# A nanobody on the helical surface of a Beauveria tetratricopeptide repeat protein

The nanobody covered a largely helical surface of its target, a tetratricopeptide repeat protein from Beauveria. Acidic side chains lined one side of this surface, leucine, isoleucine and aromatic residues ran through the middle beside a pair of arginines, and a helix bearing tyrosines and lysine formed the other side.

Target sequence: MPYFKMPAYFKKPDYRDWPEEQQLRWCDNQIQLIDAALEAEDYLTALHFCDVALERIGYWPRYSFYIKLLYIYKSRACRCLGRDAEAAVWYKRAKIEYDRENRGE

Starting nanobody sequence: QVQLQESGGGLVQAGGSLRLSCAASGSSSGFNFMGWYRQAPGKLRELVAAIVDNEFILYADSVKGRFTISRDNAKNTVYLQMNSLKAEDTAVYYCNAWKLRPSGSGQYWGQGTQVTVSS

This is the structural model for those sequences.
């Protein structure tokens, strides 16, 4: 950034420090990007966006709903690419998260 | 060719209930994901509830405890029972289903059904 009269309040927050509402809105936006990629049958792009989302979410409070959904989307994309073993791994991770969240079900 | 048809939307008072239905036609079974998304004006489409492989269920936190998803495999139909409705549940509700390759592939959407919750 060139130096021009930058105000002190211009400090750009690290996404790790975003308020919860912004974190959740970002998650919703990422899900929409992944949905669009899956609808276009662009499974590699869908996987990439899932990986970006999972990495960033890891810095936030545990949002189990988004974690499970991202694992399911990864499993789906993998199966559509013919990567059945990978798909099974991601499906199992979604099931583990579901069981952890809903202990006693 | 798969077609998804939603029904059961309408106008309801806050605190009331509706039951949405989505029937799949034109294809054999084979959906490994069936669920409901919703989109309110000016908002992004969001997943509300889904059944994955008849093994586990997803619910958005905003509807957990109030909405119940269920599926009748014999009829290829998924239901969303919506109780304790709130103004923020007002949206177009879309049925969504997914098949795996190679038996038929891709994602399918219904046309949507309007749910309006008045105070």
């Amino acid at each position: 950034m060139p130096y021009f009269k930058m105000p002190a309040y211009f400090k750009k927050p690290d996404y790790r420090d975003w308020p919860e509402e912004q974190q959740l809105r970002w998650c919703d936006n990422q899900i929409q990007l992944i949905d669009a990629a899956l609808e276009a049958e662009d499974y590699l792009t869908a996987l990439h966006f899932c990986d970006v989302a999972l990495e960033r979410i890891g810095y936030w409070p545990r949002y189990s709903f988004y974690i499970k959904l991202l694992y399911i989307y990864k499993s789906r994309a993998c199966r559509c690419l013919g990567r059945d073993a990978e798909a099974a791994v991601w499906y199992k991770r979604a099931k583990i998260e579901y069981d952890r969240e809903n202990r006693g079900e | 060719q798969v077609q998804l048809q939603e029904s059961g939307g309408g106008l309801v008072q806050a605190g009331g209930s509706l039951r949405l239905s989505c029937a799949a036609s034109g294809s054999s079974s084979g959906f490994n994901f069936m669920g409901w998304y919703r989109q309110a004006p000016g908002k992004l489409r969001e997943l509300v509830a889904a059944i994955v492989d008849n093994e586990f269920i997803l619910y958005a936190d905003s509807v957990k405890g109030r909405f119940t998803i269920s599926r009748d495999n014999a009829k290829n139909t998924v239901y969303l029972q919506m109780n304790s409705l709130k103004a923020e549940d007002t949206a177009v509700y879309y049925c969504n289903a997914w098949k795996l390759r190679p038996s038929g592939s891709g994602q399918y959407w219904g046309q949507g059904t309007q749910v309006t919750v008045s105070s």

All structures and outcomes described here came from prediction, and no affinity was measured. Residues were numbered sequentially along each chain, without an antibody numbering scheme. In each round, a script made a pair of substitutions in the parent, the best design up to that point.

## CDR2 and the tyrosine-bearing helix

Round 1 changed the binder from N to D at position 32 in CDR1 and from F to I at position 56 in CDR2. N32 had no steady contact, while F56 lay against target I72, Y91, A94, K95 and Y98. The variant was expected to be a much stronger binder and became the parent. D32 remained free, and I56 kept these partners except I72, which binder L58 now reached. The smaller side chain may have helped CDR2 settle, although the added charge could also have mattered.

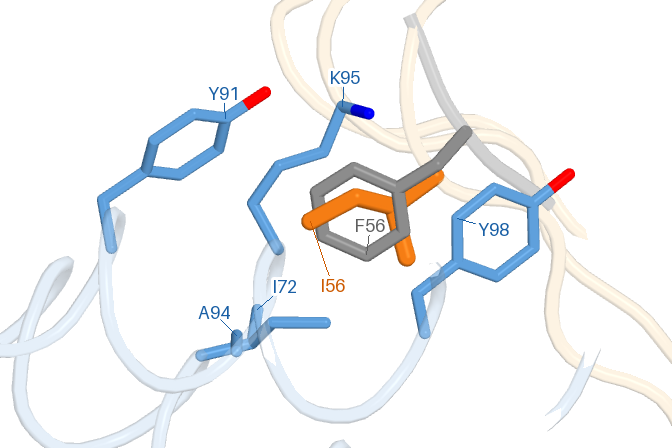
F to I at position 56, with the old side chain gray, the new one orange, and target I72, Y91, A94, K95 and Y98 blue. The close-ups each come from a single predicted structure, whose polar contacts are dashed; the text counts only contacts that most of the models share.

In round 2, D to Q at position 53 accompanied I to T at position 56. Both original residues touched target Y91, and I56 also met A94, K95 and Y98. The pair was predicted to destabilize the complex severely. No reliable binding arrangement emerged, perhaps because polar threonine covered the nonpolar patch poorly.

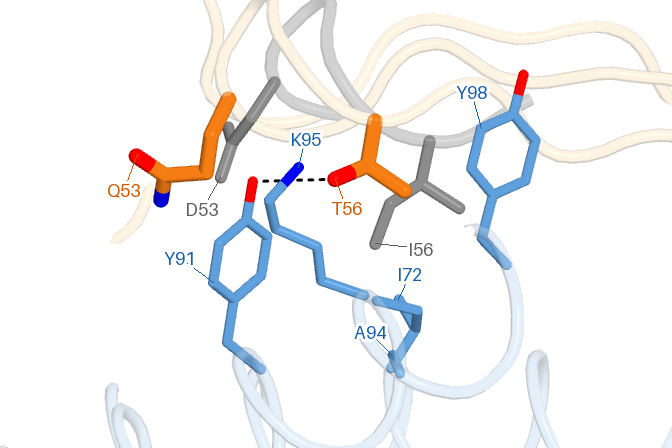
I to T at position 56 and D to Q at position 53, near target Y91, A94, K95 and Y98.

Round 3 altered the same contacts through D to N at position 53 and I to L at position 56. Predicted stability was essentially unchanged, so the parent stayed. N53 still met target Y91, and L56 preserved the contacts of isoleucine, suggesting that either aliphatic side chain could fill this site.

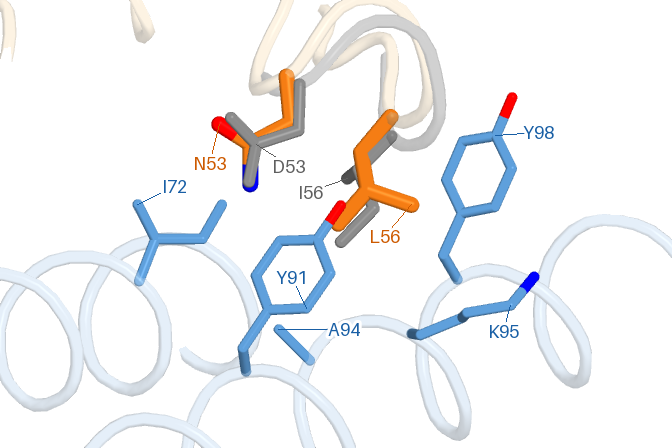
I to L at position 56 and D to N at position 53, near target Y91, A94, K95 and Y98.

Round 4 introduced V to N at position 52, which rested on target I72, and I to F at position 57, which grazed target Y98. This design was expected to be a far weaker binder. It could not be placed with confidence; burying an amide against isoleucine or accommodating a bulky ring may have been costly.

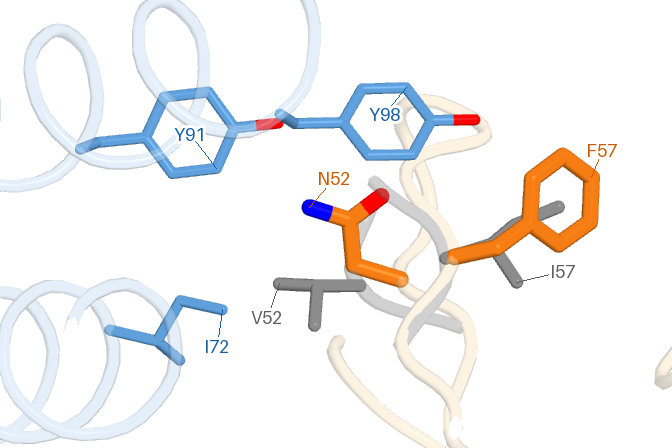
I to F at position 57 and V to N at position 52, overlaid on the parent's pose with target I72, Y91 and Y98.

## CDR3 and CDR2 along the central helix

Round 5 made two CDR3 substitutions, W to E at position 98 and S to H at position 103. W98 lay against target R76, while S103 had no lasting partner. Together they were predicted to destabilize the complex greatly. Yet E98 formed a salt bridge with R76, and H103 made a main-chain hydrogen bond with target C80. These gains did not explain the result, though the cost of removing water from a carboxylate may have outweighed them.

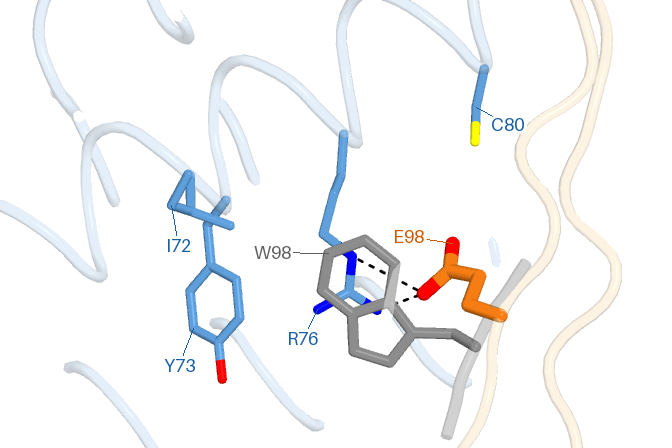
W to E at position 98, with target I72, Y73, R76 and C80.

Round 6 combined L to F at position 58 with S to Y at position 105. L58 contacted target K68 and I72, and S105 hydrogen-bonded to target R76. A much weaker binder was expected. The model gave no dependable arrangement, and either new ring could have crowded the interface.

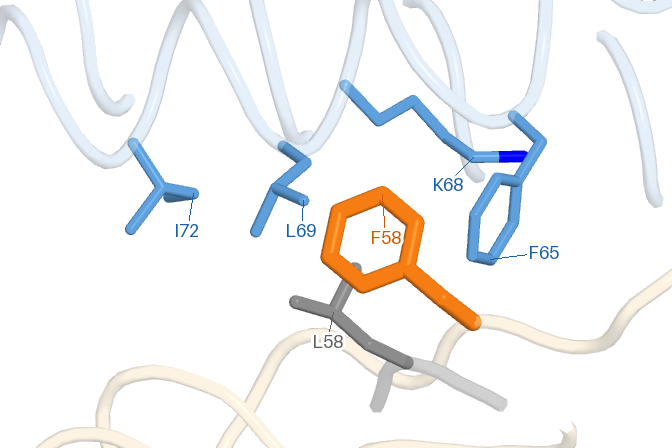
L to F at position 58, with target F65, K68, L69 and I72.

In round 7, the substitutions were N to D at position 54, which had no regular contact, and L to F at position 100, which touched target R79. They were predicted to stabilize the complex, and both were carried forward. F100 reached target C80 as well as R79, and binder L58 gained target L69, while D54 remained unengaged. Broader packing or longer-range attraction to the target's basic residues could have contributed.

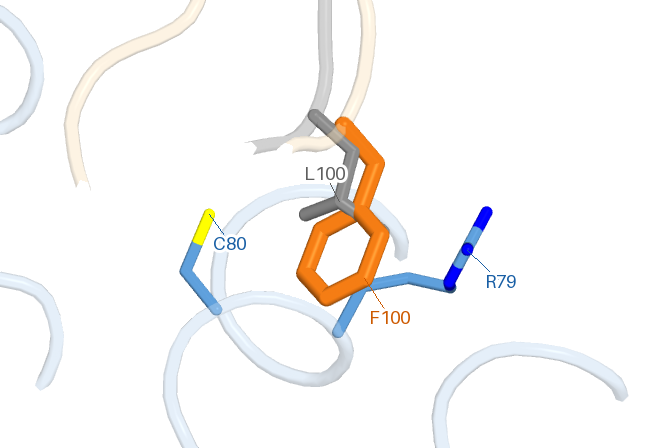
L to F at position 100, with target R79 and C80.

Round 8 tested F to I at position 100 and S to L at position 105. F100 covered target R79 and C80, whereas S105 in this parent only brushed target E41. The variant was expected to be a weaker binder. I100 retained only R79, and although L105 met target Y43, R76 and C80, binder L58 lost target L69. New nonpolar contacts apparently did not compensate for those disturbed.

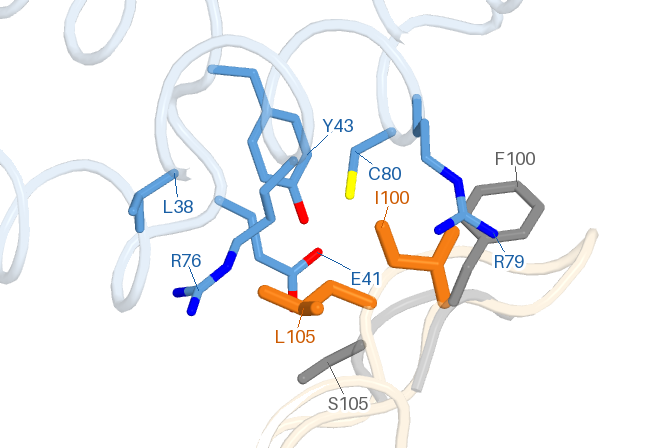
F to I at position 100 and S to L at position 105, with target E41, Y43, R76, R79 and C80.

## The edge and center of the CDR2 contact

Round 9 paired E to W at position 55 with I to L at position 57. E55 hydrogen-bonded to target Y91 and leaned on K95, while I57 touched target Y98. The prediction was a strongly destabilized complex. The binder shifted, with W55 keeping K95 but losing the hydrogen bond, and L57 only skimming target K68 and Y98. A carboxylate probably suited the neighboring hydroxyl and lysine better than an indole did.

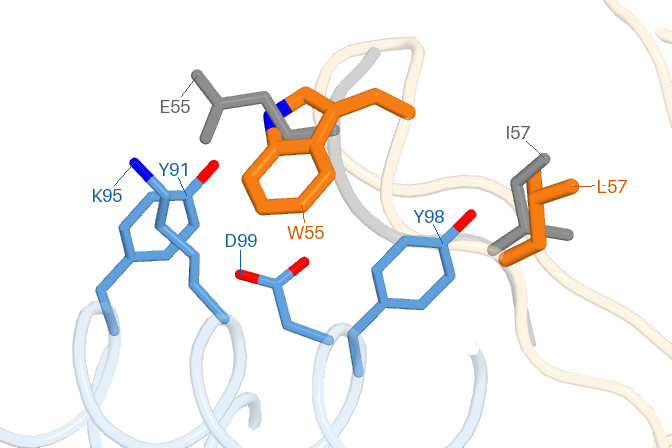
E to W at position 55 and I to L at position 57, with target Y91, K95, Y98 and D99.

Round 10 brought D to L at position 53, beside target Y91, and L to S at position 58, which spanned target F65, K68, L69 and I72. The resulting nanobody was expected to bind far more weakly. It adopted a different orientation, with L53 against target K68 and S58 lacking a steady partner. Serine may have been too small and polar to anchor the loop.

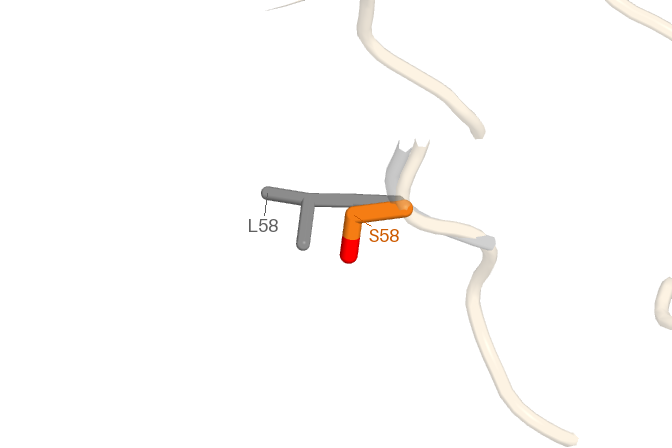
L to S at position 58, with the parent binder overlaid on the new pose and no target residue near enough to draw.

Round 11 changed L to T at position 58, on that same patch, and S to L at position 105, at the fringe of target E41. These substitutions were predicted to destabilize the complex sharply, and no trustworthy placement was found. Because L105 had been compatible with a defined complex in round 8, suspicion fell mainly on the loss of L58.

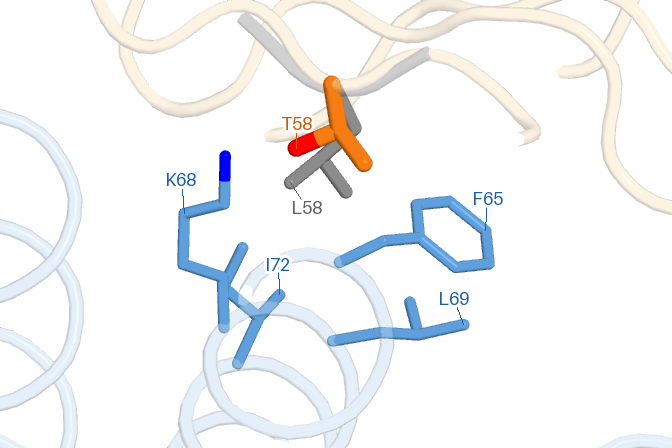
L to T at position 58, overlaid on the parent's pose with target F65, K68, L69 and I72.

## CDR1 and CDR3 around the arginines

Round 12 substituted F to P at position 33 and W to T at position 98. F33 lightly touched target I72, and W98 rested on target R76. The design was expected to be a much weaker binder. Its placement was uncertain; proline may have distorted the backbone, and removing both rings may have left a gap.

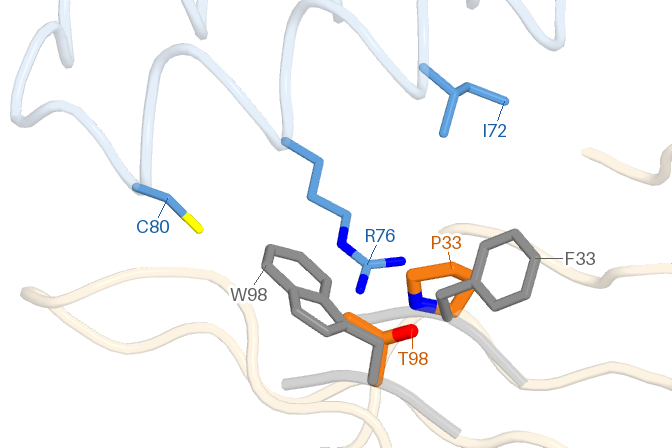
W to T at position 98 and F to P at position 33, overlaid on the parent's pose with target I72, R76 and C80.

In round 13, W to F at position 98, against target R76, came with F to L at position 100, against target R79 and C80. Binding was expected to remain about the same, and the parent was retained. Both replacements kept those contacts, and F98 also reached C80, suggesting that somewhat smaller nonpolar groups could cover this surface.

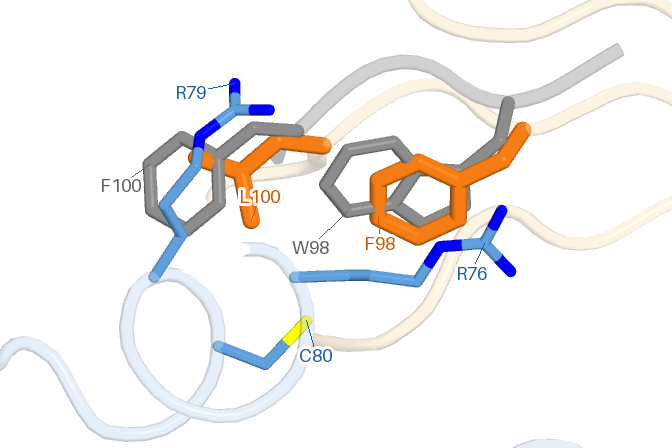
F to L at position 100 and W to F at position 98, with target R76, R79 and C80.

Round 14 made the substitutions F to I at position 33, at the edge of target I72, and W to I at position 98, on target R76. They were predicted to destabilize the complex. Both local contacts survived, but binder framework residue Y37 lost its hydrogen bond to target Y73. The branched side chains may have supported the surrounding interface less well than the rings.

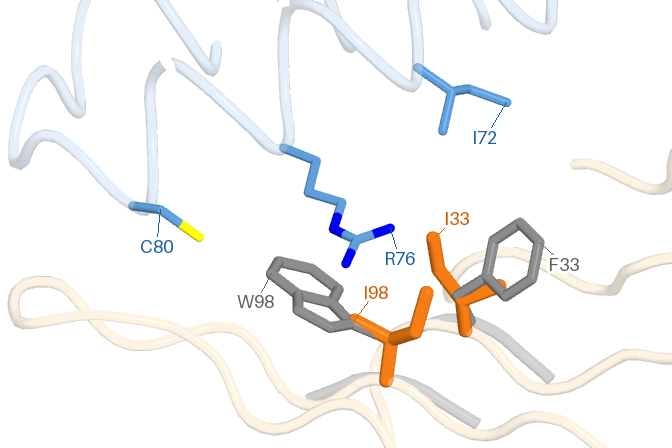
W to I at position 98 and F to I at position 33, with target I72, R76 and C80.

Round 15 joined F to M at position 100 with Q to K at position 107. F100 lay over target R79 and C80, and Q107 hydrogen-bonded to target R76. A weaker binder was expected. M100 contacted both arginines and K107 formed salt bridges with target D35 and E39, but binder Y37 lost its bond to target Y73, and binder L58 left target L69. The new CDR3 interactions may have come at the expense of the central fit.

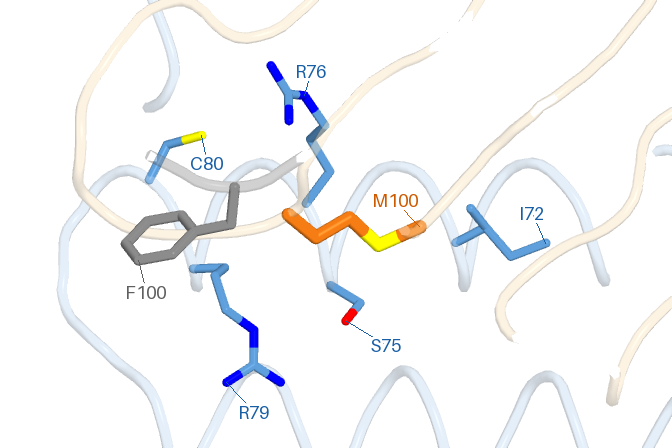
F to M at position 100, with target I72, S75, R76, R79 and C80.

Round 16 examined F to Y at position 33, which grazed target I72, and F to S at position 100, which covered target R79 and C80. The pair was predicted neither to stabilize nor to destabilize the complex appreciably, and was not kept. Y33 sat more fully against I72, while the S100 backbone hydrogen-bonded to R79. These gains may have offset the missing ring.

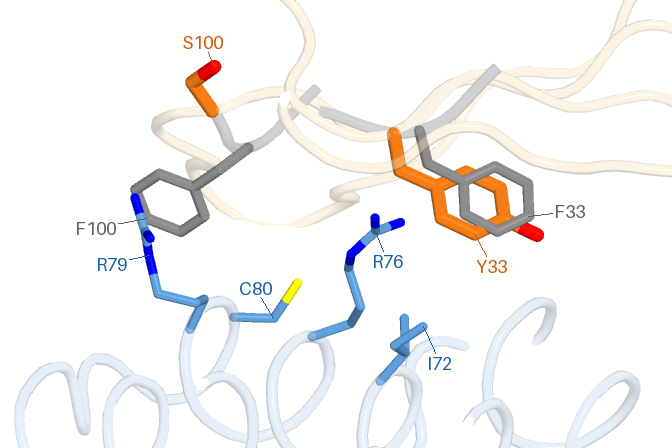
F to S at position 100 and F to Y at position 33, with target I72, R76, R79 and C80.

Round 17 introduced S to F at position 29, which had no steady partner, and W to K at position 98, which lay on target R76. The variant was expected to be a stronger binder and replaced the parent. F29 made no lasting contact, and K98 rested against target Y73. Binder D32 and D53 now formed salt bridges with R76, and binder Y37 hydrogen-bonded to target D35, although binder Q107 lost its bond to R76. Removing the indole may have freed that arginine to pair with the aspartates.

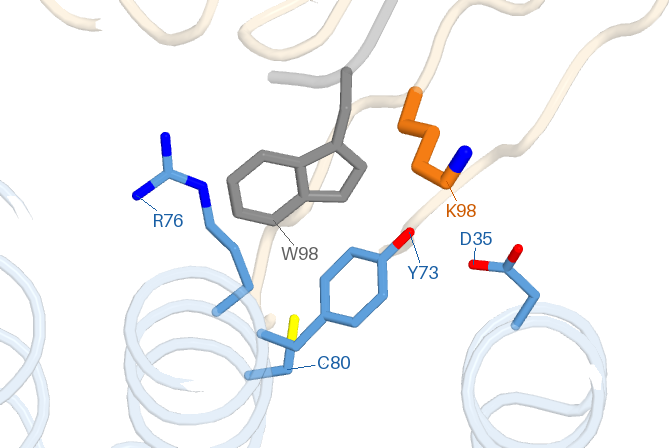
W to K at position 98, with target D35, Y73, R76 and C80.

Round 18 changed F to E at position 100 and Q to L at position 107. In this parent, F100 touched target L38, R76 and C80 and bonded through its backbone to R79; Q107 met target E39 and hydrogen-bonded to the backbone of target D35. The substitutions were predicted to destabilize the complex. E100 engaged only R79, L107 touched L38 and E39 without the hydrogen bond, and binder D53 lost its salt bridge. Reduced nonpolar coverage and lost polar pairings were both plausible causes.

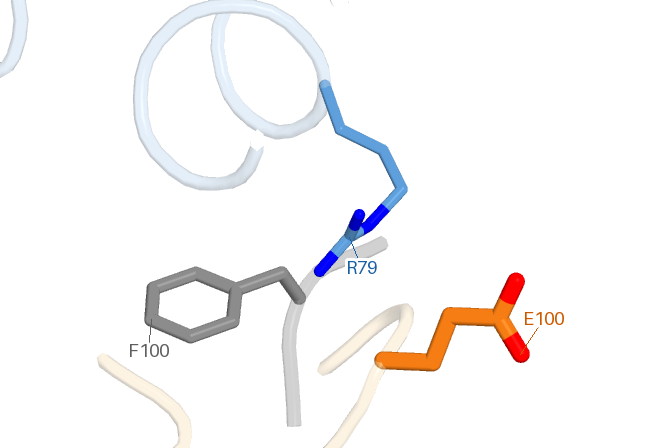
F to E at position 100, with the parent binder overlaid on the new pose beside target R79.

Round 19 combined I to L at position 57, in slight contact with target Y98, and R to K at position 101, near the like charge of target R79. Predicted binding was about equal, and the parent stayed. L57 still brushed Y98 and K101 just reached target C80, consistent with conservative changes at peripheral sites.

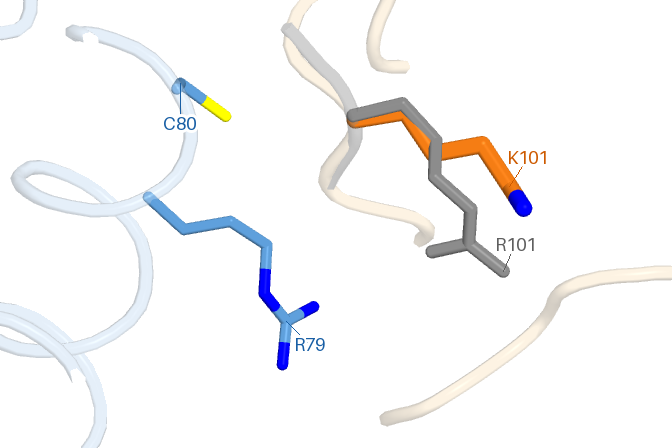
R to K at position 101, with target R79 and C80.

## The interface as a whole

The best design was that of round 17, which was expected to be a far stronger binder than the starting nanobody. It carried S to F at position 29, N to D at positions 32 and 54, F to I at position 56, W to K at position 98, and L to F at position 100.

Final nanobody sequence: QVQLQESGGGLVQAGGSLRLSCAASGSSFGFDFMGWYRQAPGKLRELVAAIVDDEIILYADSVKGRFTISRDNAKNTVYLQMNSLKAEDTAVYYCNAKKFRPSGSGQYWGQGTQVTVSS

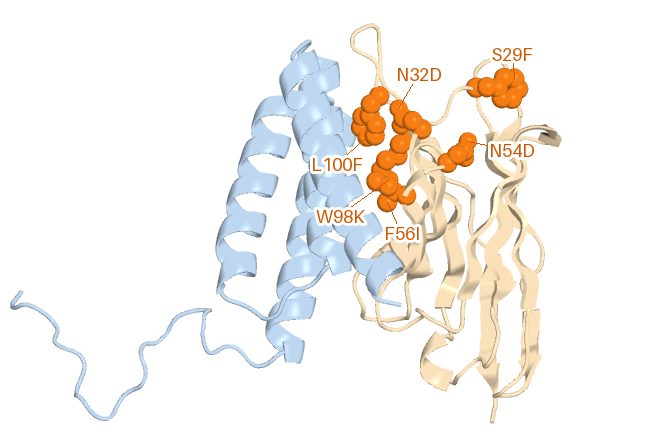
The final complex, with the target pale blue, the binder pale orange, and side chains that differ from the start as orange spheres.

Because substitutions came in pairs, preferences at single positions remained inferences. The predictions most consistently favored an aliphatic CDR2 core: L58 across target F65, K68, L69 and I72, V52 on target I72, and isoleucine or leucine at position 56 against the helix bearing target Y91 and Y98. Framework residue L47 extended this nonpolar contact. Around it, they favored acidic binder residues, with D32 pairing with target R76 and R79, D53 with R76, and E55 hydrogen-bonding to target Y91.

In CDR3, the favored combination placed lysine at position 98 against target Y73, phenylalanine at position 100 over target L38, R76 and C80, and hydrogen-bonding glutamine at position 107. An aromatic residue also served at position 98, and leucine or serine was tolerated at position 100 alongside other changes. The predictions argued against designs with polar residues in the CDR2 core, a ring at position 58, tryptophan at position 55, or glutamate or a β-branched residue at position 98. They also disfavored gaining peripheral contacts or salt bridges while loosening the central packing.